Fitting a nanobody to a glyoxalase-family protein

A surface of β-strands and loops that mixes aromatic and aliphatic side chains with polar and charged ones sets a binder two tasks: covering the nonpolar groups closely, and leaving the polar ones with either water or a partner. Here that surface belongs to a glyoxalase/bleomycin resistance protein/dioxygenase from Acidobacteriaceae, and the binder is a nanobody. All structures and binding effects below are predicted by computation, and none is an experimental result.

Target sequence: MQLPFVHVELNTKDLEKTKAFYGELCGWEFNDATTEMGPYTTFLQGTLPSGGITTILDAPSPWLPYIGVEDIQAATDKAASLGANVFLRGHEVANVGWLSLLFDPNGTMVGLFQPVKM

Starting nanobody: QVQLQESGGGLVQAGGSLRLSCTASGRFDNIKRMGWFRQAPGKDREFVAAISWDGDSTDNAGSVKGRFTISRDNAKNTVYLQMNSLKPEDTAVYYCAALLIYTTDGFGIKFYWGQGTQVTVSS

Each variant is compared with the parent sequence, meaning the best design up to that point.

The first variant has histidine in place of Ala50 in CDR2 and threonine in place of Phe111 in CDR3, and the modelled interface deteriorates sharply. In the parent, both residues touch target Phe87, and Phe111 also meets target Met109. No reliable bound structure emerges for the variant, so crowding at 50 and lost aromatic surface at 111 are only possible causes.

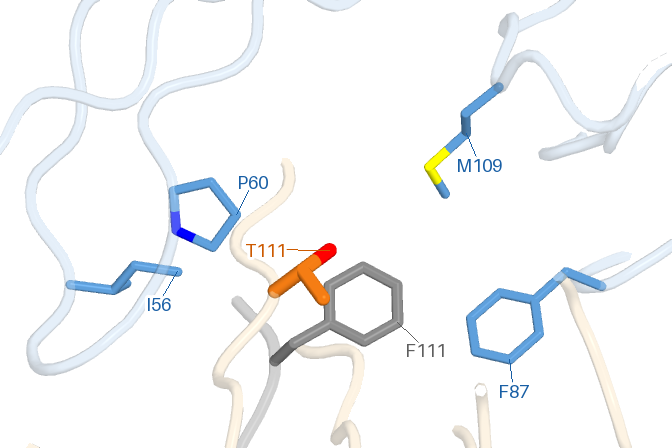
Threonine (orange) in place of Phe111 (gray), with target Pro60, Phe87 and Met109 in blue. Here and below, any dashes link polar atoms that lie close in one sampled model; the text counts only contacts that most of the models share.

Combining tryptophan in place of Arg33 in CDR1 with phenylalanine in place of Gly106 and methionine in place of Phe107 in CDR3 is computed to be unfavorable. Methionine keeps the old ring's partners, and Phe106 reaches target His7 and Phe113. Tryptophan, however, lacks arginine's hydrogen bond to the backbone of target Phe87, and binder Gly62 loses its bond to target Asn85. These polar losses may outweigh the added packing.

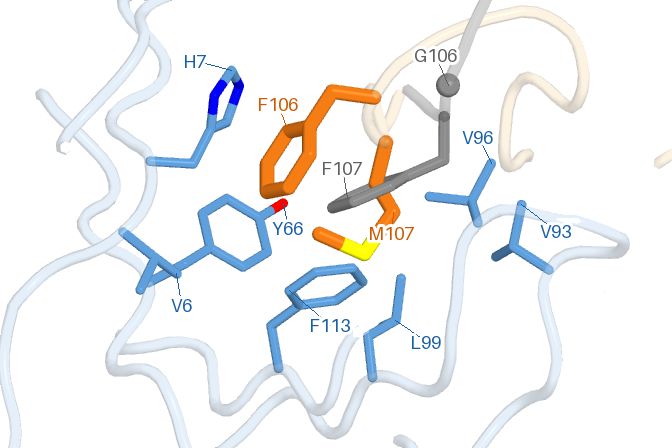
Phenylalanine in place of Gly106 and methionine in place of Phe107, near target His7, Tyr66 and Phe113.

With glutamine in place of Tyr102 and alanine in place of Gly108, both in CDR3, the modelled interface holds level. Glutamine keeps tyrosine's contact with target Met37 and hydrogen-bonds to target Thr35, and both new residues reach target Tyr40. The extra contacts bring no evident gain, and the parent sequence stays.

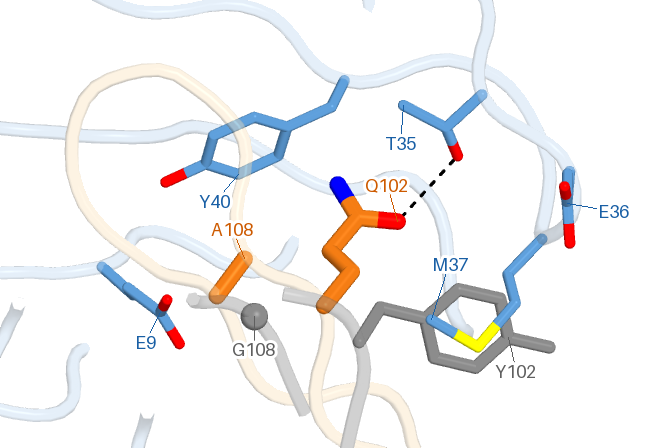
Glutamine in place of Tyr102 and alanine in place of Gly108, near target Thr35, Met37 and Tyr40.

Leucine in place of Thr103 in CDR3 is computed to be neutral and is not kept. Threonine rests on target Val93, whereas leucine finds no lasting partner, which suggests that this contact is worth little.

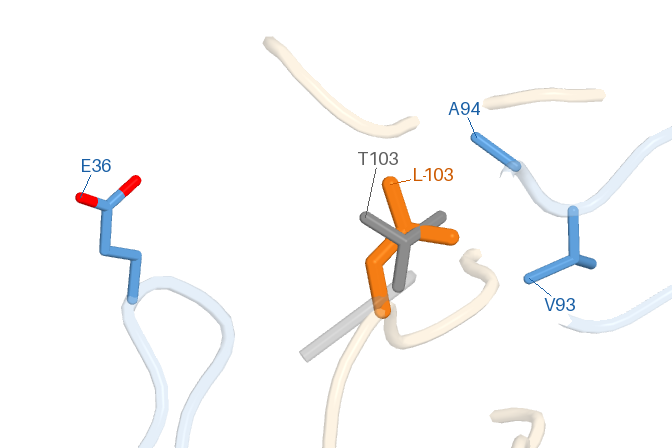
Leucine in place of Thr103, near target Glu36 and Val93.

Tyrosine in place of Lys110 in CDR3 leaves the modelled interface much as it is. The ring retains lysine's contact with target Ile56 and extends to target Met37 and Thr54, but binder Arg33 stops packing against target Phe87. Gain and loss may cancel, and lysine stays.

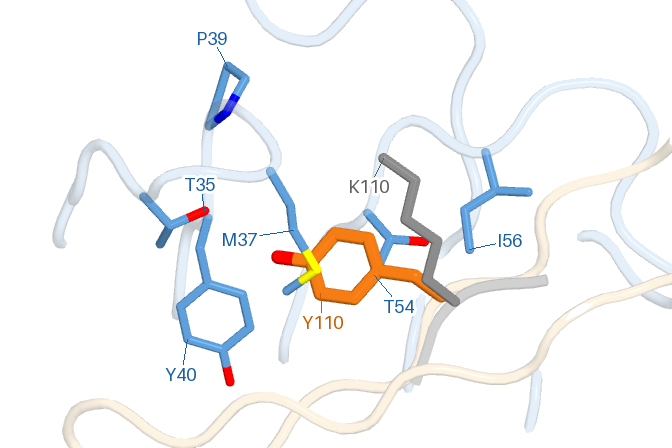
Tyrosine in place of Lys110, near target Met37, Thr54 and Ile56.

Glutamine in place of the binder's Leu99, in CDR3, is computed to be strongly unfavorable. Leucine nestles among target Phe87, Leu88 and Leu101, while the variant cannot be placed on the target with any certainty. An amide would probably shed water here without finding hydrogen bonds in return.

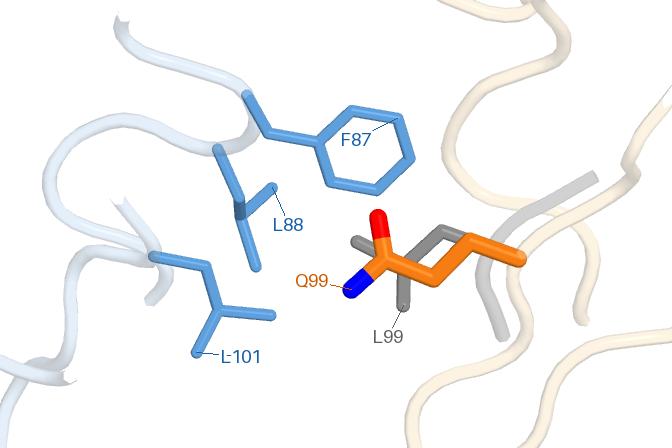
Glutamine in place of binder Leu99, near target Phe87, Leu88 and Leu101.

The next variant carries serine in place of Thr103, arginine in place of Gly108 and tryptophan in place of Phe111, and the modelled interface improves. Where glycine hardly reaches the target, arginine hydrogen-bonds to its Thr35 and lies against its Met37 and Tyr40. Tryptophan keeps target Phe87 and Met109 and adds Pro60. Serine only grazes target Val93, and binder Ile109 loosens from target Leu64 and Leu101. The larger side chains plausibly supply the gain, though neither is tested alone. This variant becomes the parent sequence.

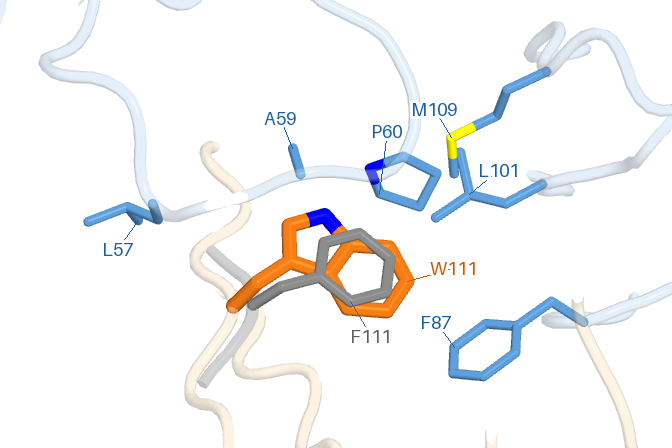
Tryptophan in place of Phe111, near target Pro60, Phe87 and Met109.

Tyrosine in place of Asp105, together with leucine in place of Ile109, is computed to be favorable. Aspartate has no stable partner, whereas tyrosine spreads across target Ala33, Thr35, Tyr40 and Thr42. Leucine, branching farther from the backbone than isoleucine, firms up a faint contact with target Leu101, although binder Leu99 loses touch with that residue. Either CDR3 change could be responsible, and both are carried forward.

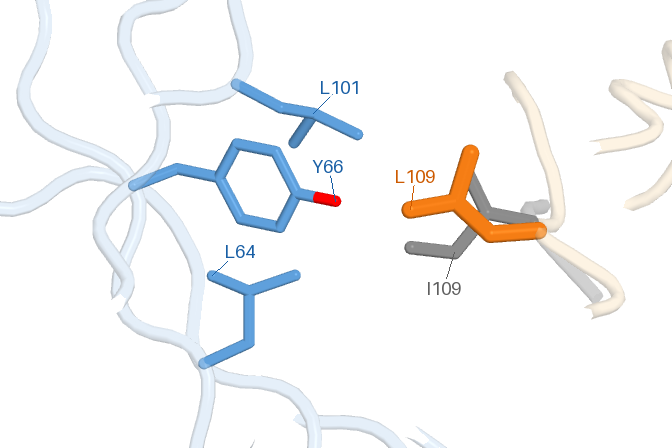
Leucine in place of Ile109, near target Leu64, Tyr66 and Leu101.

With proline in place of Tyr102, the modelled interface deteriorates. Tyrosine covers target Glu36 and Met37, and proline only Met37. Neighboring binder residues pick up contacts, but Phe107 comes away from target Val93 and Leu99, so proline's constrained backbone may be reshaping CDR3.

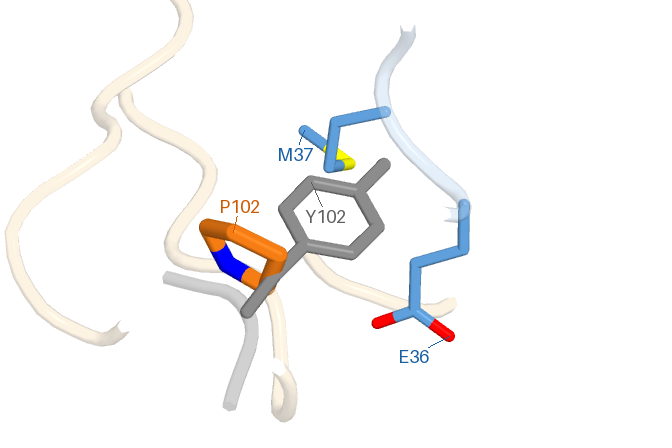
Proline in place of Tyr102, near target Glu36 and Met37.

A variant with threonine in place of Ile101, tryptophan in place of Phe107 and phenylalanine in place of Trp111 is computed to be highly unfavorable. In the parent's CDR3, Ile101 touches target His91, Phe107 sits among target Tyr66, Val93, Leu99 and Phe113, and Trp111 spans target Ala59, Pro60, Phe87 and Met109. The changes alter all these fitted side chains at once, and without a dependable model of the complex the blame cannot be divided.

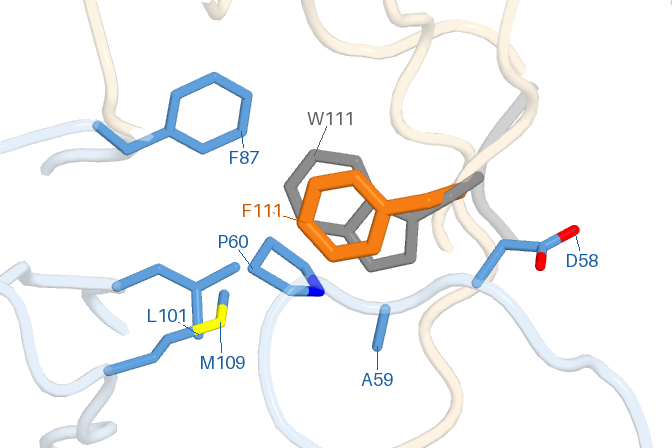
Phenylalanine in place of Trp111, near target Ala59, Pro60, Phe87 and Met109.

When asparagine in place of Lys32 in CDR1 accompanies proline in place of Tyr102, the modelled interface deteriorates. Asparagine turns lysine's packing against target His91 into a hydrogen bond, and proline now touches both target Glu36 and Met37. Yet binder Phe107 again leaves target Val93 and Leu99, supporting the idea that proline disturbs packing farther along the loop.

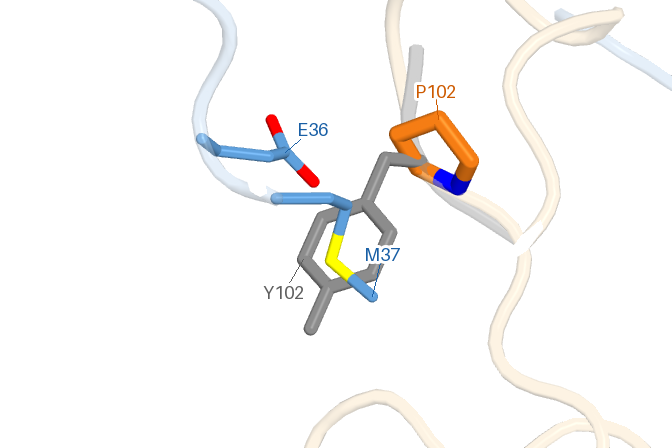
Proline in place of Tyr102, beside target Glu36 and Met37.

Tryptophan in place of Arg33, tyrosine in place of Leu99 and threonine in place of Ile101 are together computed to be very unfavorable. The original binder residues cover target Phe87, Leu88 and His91, and the variant yields no trustworthy bound arrangement. Large rings at both 33 and 99 may compete for the space beside target Phe87.

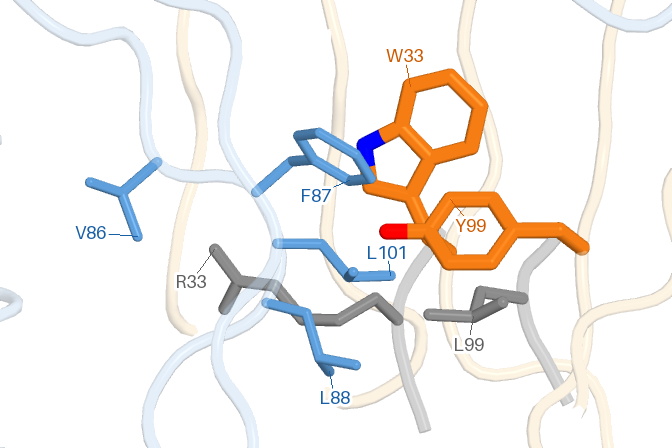
Tryptophan in place of Arg33 and tyrosine in place of binder Leu99, near target Phe87 and Leu88.

Histidine in place of Leu100 in CDR3 makes little difference to the modelled interface. Leucine has no consistent target contact and histidine merely brushes target Met37, which binder Arg108 stops touching. The position seems peripheral, and leucine stays.

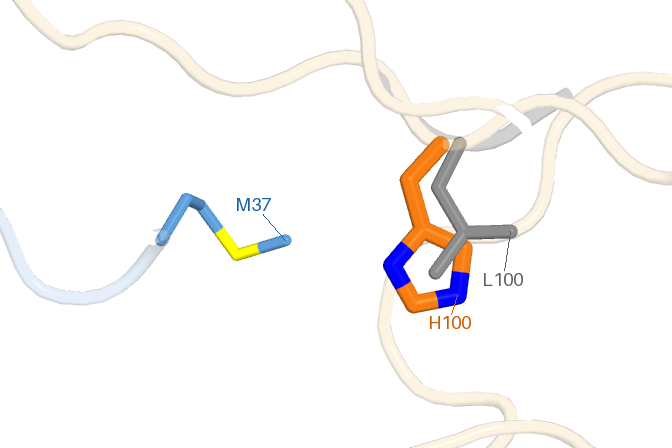
Histidine in place of Leu100, near target Met37.

Tyrosine in place of Arg33, as a single change, is computed to be unfavorable. The ring still meets target Phe87 and Leu88 and adds His91, but the hydrogen bond to the Phe87 backbone disappears, as does a salt bridge between binder Asp59 and target Arg89. Extra packing apparently cannot replace these polar links.

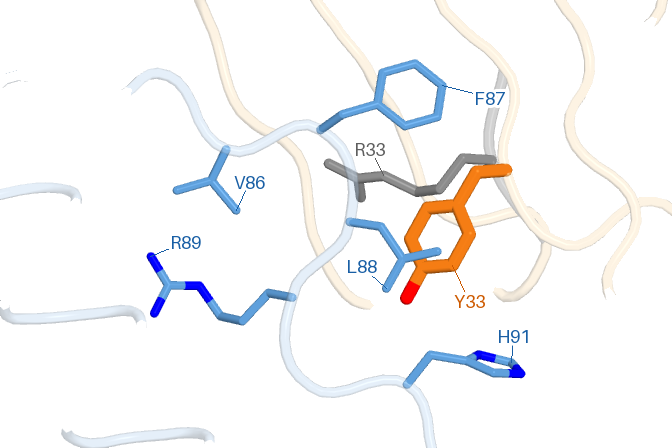
Tyrosine in place of Arg33, near target Phe87, Leu88, Arg89 and His91.

Tyrosine in place of Lys110 is now tried on the current parent sequence, and the modelled interface improves. Lysine touches target Met37 and Ile56, and tyrosine adds Thr54. Binder Arg108 moves from target Met37 toward Thr35 and forms a salt bridge with target Glu36, while binder Phe107 gains target His7. The same change is neutral in the starting design, which has glycine at 108, so its value may depend on the arginine. Tyr110 joins the parent sequence.

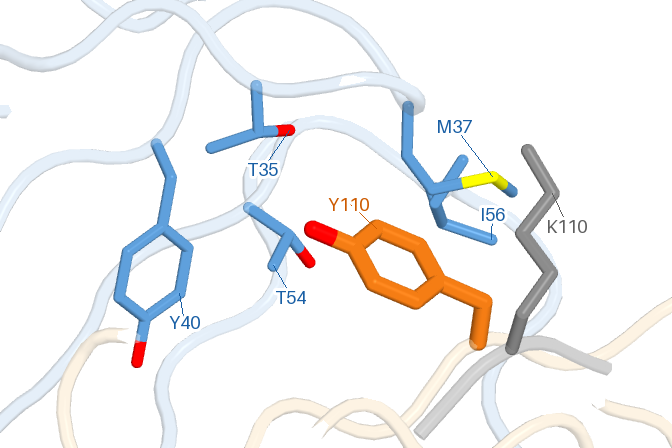
Tyrosine in place of Lys110, beside target Met37, Thr54 and Ile56.

With histidine in place of Arg27 in CDR1 and phenylalanine in place of Tyr110, the modelled interface deteriorates markedly. Arg27 only skims target Glu36, and histidine has no regular partner. Phenylalanine, lacking the hydroxyl, keeps target Met37 and Ile56 but loses Thr54, and binder Arg108 loses its salt bridge. Position 110 looks the likelier cause, although it is not isolated.

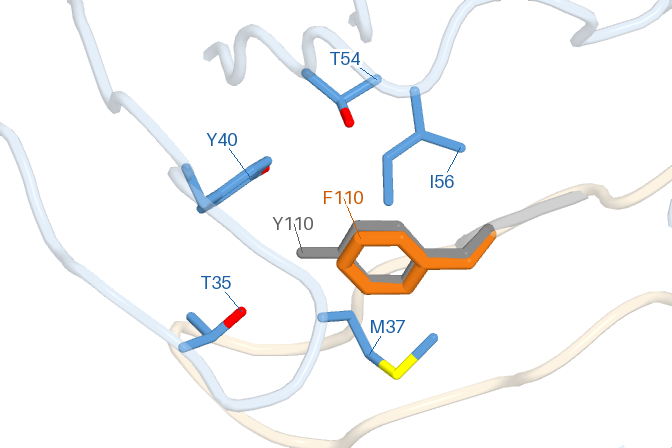
Phenylalanine in place of Tyr110, near target Met37, Thr54 and Ile56.

Phenylalanine in place of Arg33, glutamine in place of Ala50 and isoleucine in place of Leu100 give a variant computed to be strongly unfavorable. Phenylalanine touches target Leu88 and His91 but abandons Phe87, isoleucine makes no lasting contact, and framework Trp113 leaves target Pro60. Glutamine forms its own hydrogen bond to the target's Phe87 backbone, yet this does not rescue the combination.

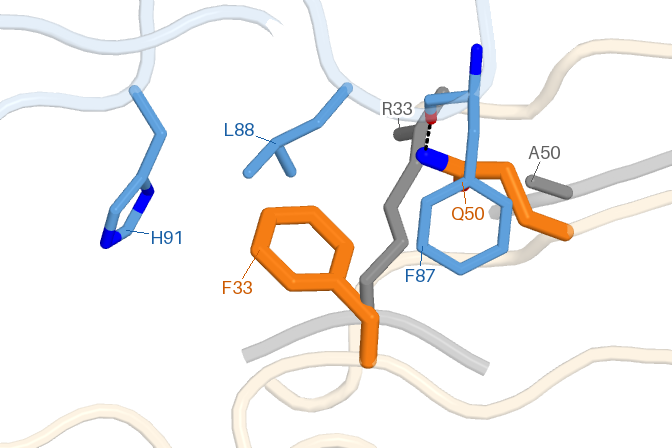
Phenylalanine in place of Arg33 and glutamine in place of Ala50, near target Phe87, Leu88 and His91.

Threonine in place of Arg27, paired with leucine in place of Tyr102, is computed to be about neutral, so the parent sequence stands. Leucine covers target Glu36 and Met37 as tyrosine does, threonine stays largely clear of the target, and binder Trp111 loses target Leu101. Arg27 thus seems dispensable, which again points to phenylalanine at 110 as the cause of the earlier drop.

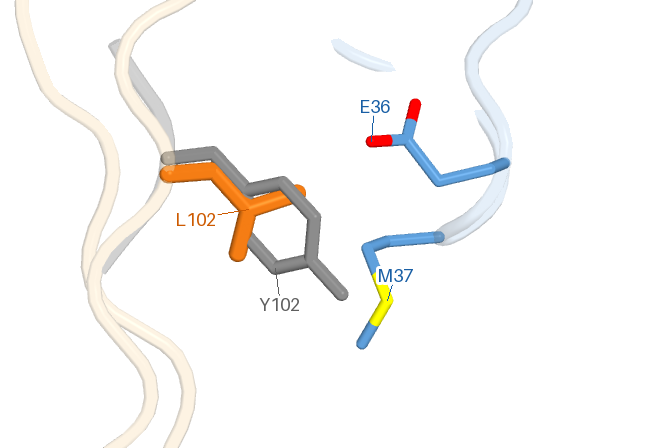
Leucine in place of Tyr102, near target Glu36 and Met37.

The best design overall carries Ser103, Tyr105, Arg108, Leu109, Tyr110 and Trp111, all in CDR3. Its modelled interface improves greatly on the starting one and is predicted with confidence.

Final nanobody: QVQLQESGGGLVQAGGSLRLSCTASGRFDNIKRMGWFRQAPGKDREFVAAISWDGDSTDNAGSVKGRFTISRDNAKNTVYLQMNSLKPEDTAVYYCAALLIYSTYGFRLYWYWGQGTQVTVSS

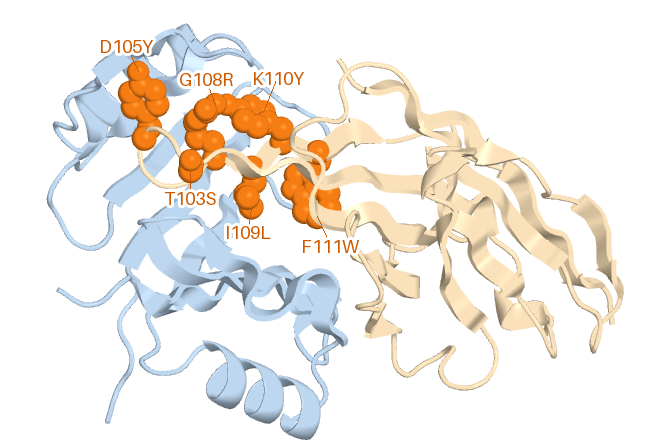
The final complex, with the target pale blue, the binder pale orange and the side chains that differ from the start as orange spheres.

The predictions favor a binder that surrounds target Phe87 with nonpolar side chains, from framework Phe37 and Phe47 to Ala50, Leu99 and Trp111, while Arg33 hydrogen-bonds to its backbone. They also favor Phe107 seated against target Val93 and Leu99, and an aliphatic residue at 109 beside target Leu101. Around the target's Thr35 to Tyr40 stretch, the preferred set combines reach with polar tips: Tyr105 for coverage, Arg108 for a hydrogen bond and a salt bridge, and Tyr110 extending to target Thr54. Binder positions 27, 100 and 103 appear tolerant, as does 102 apart from proline. The models argue against that proline, against glutamine at 99 and against aromatic rings at 33. Less certainly, since the evidence comes from combined changes, they disfavor bulk at 50, a smaller side chain at 111 and loss of the hydroxyl at 110.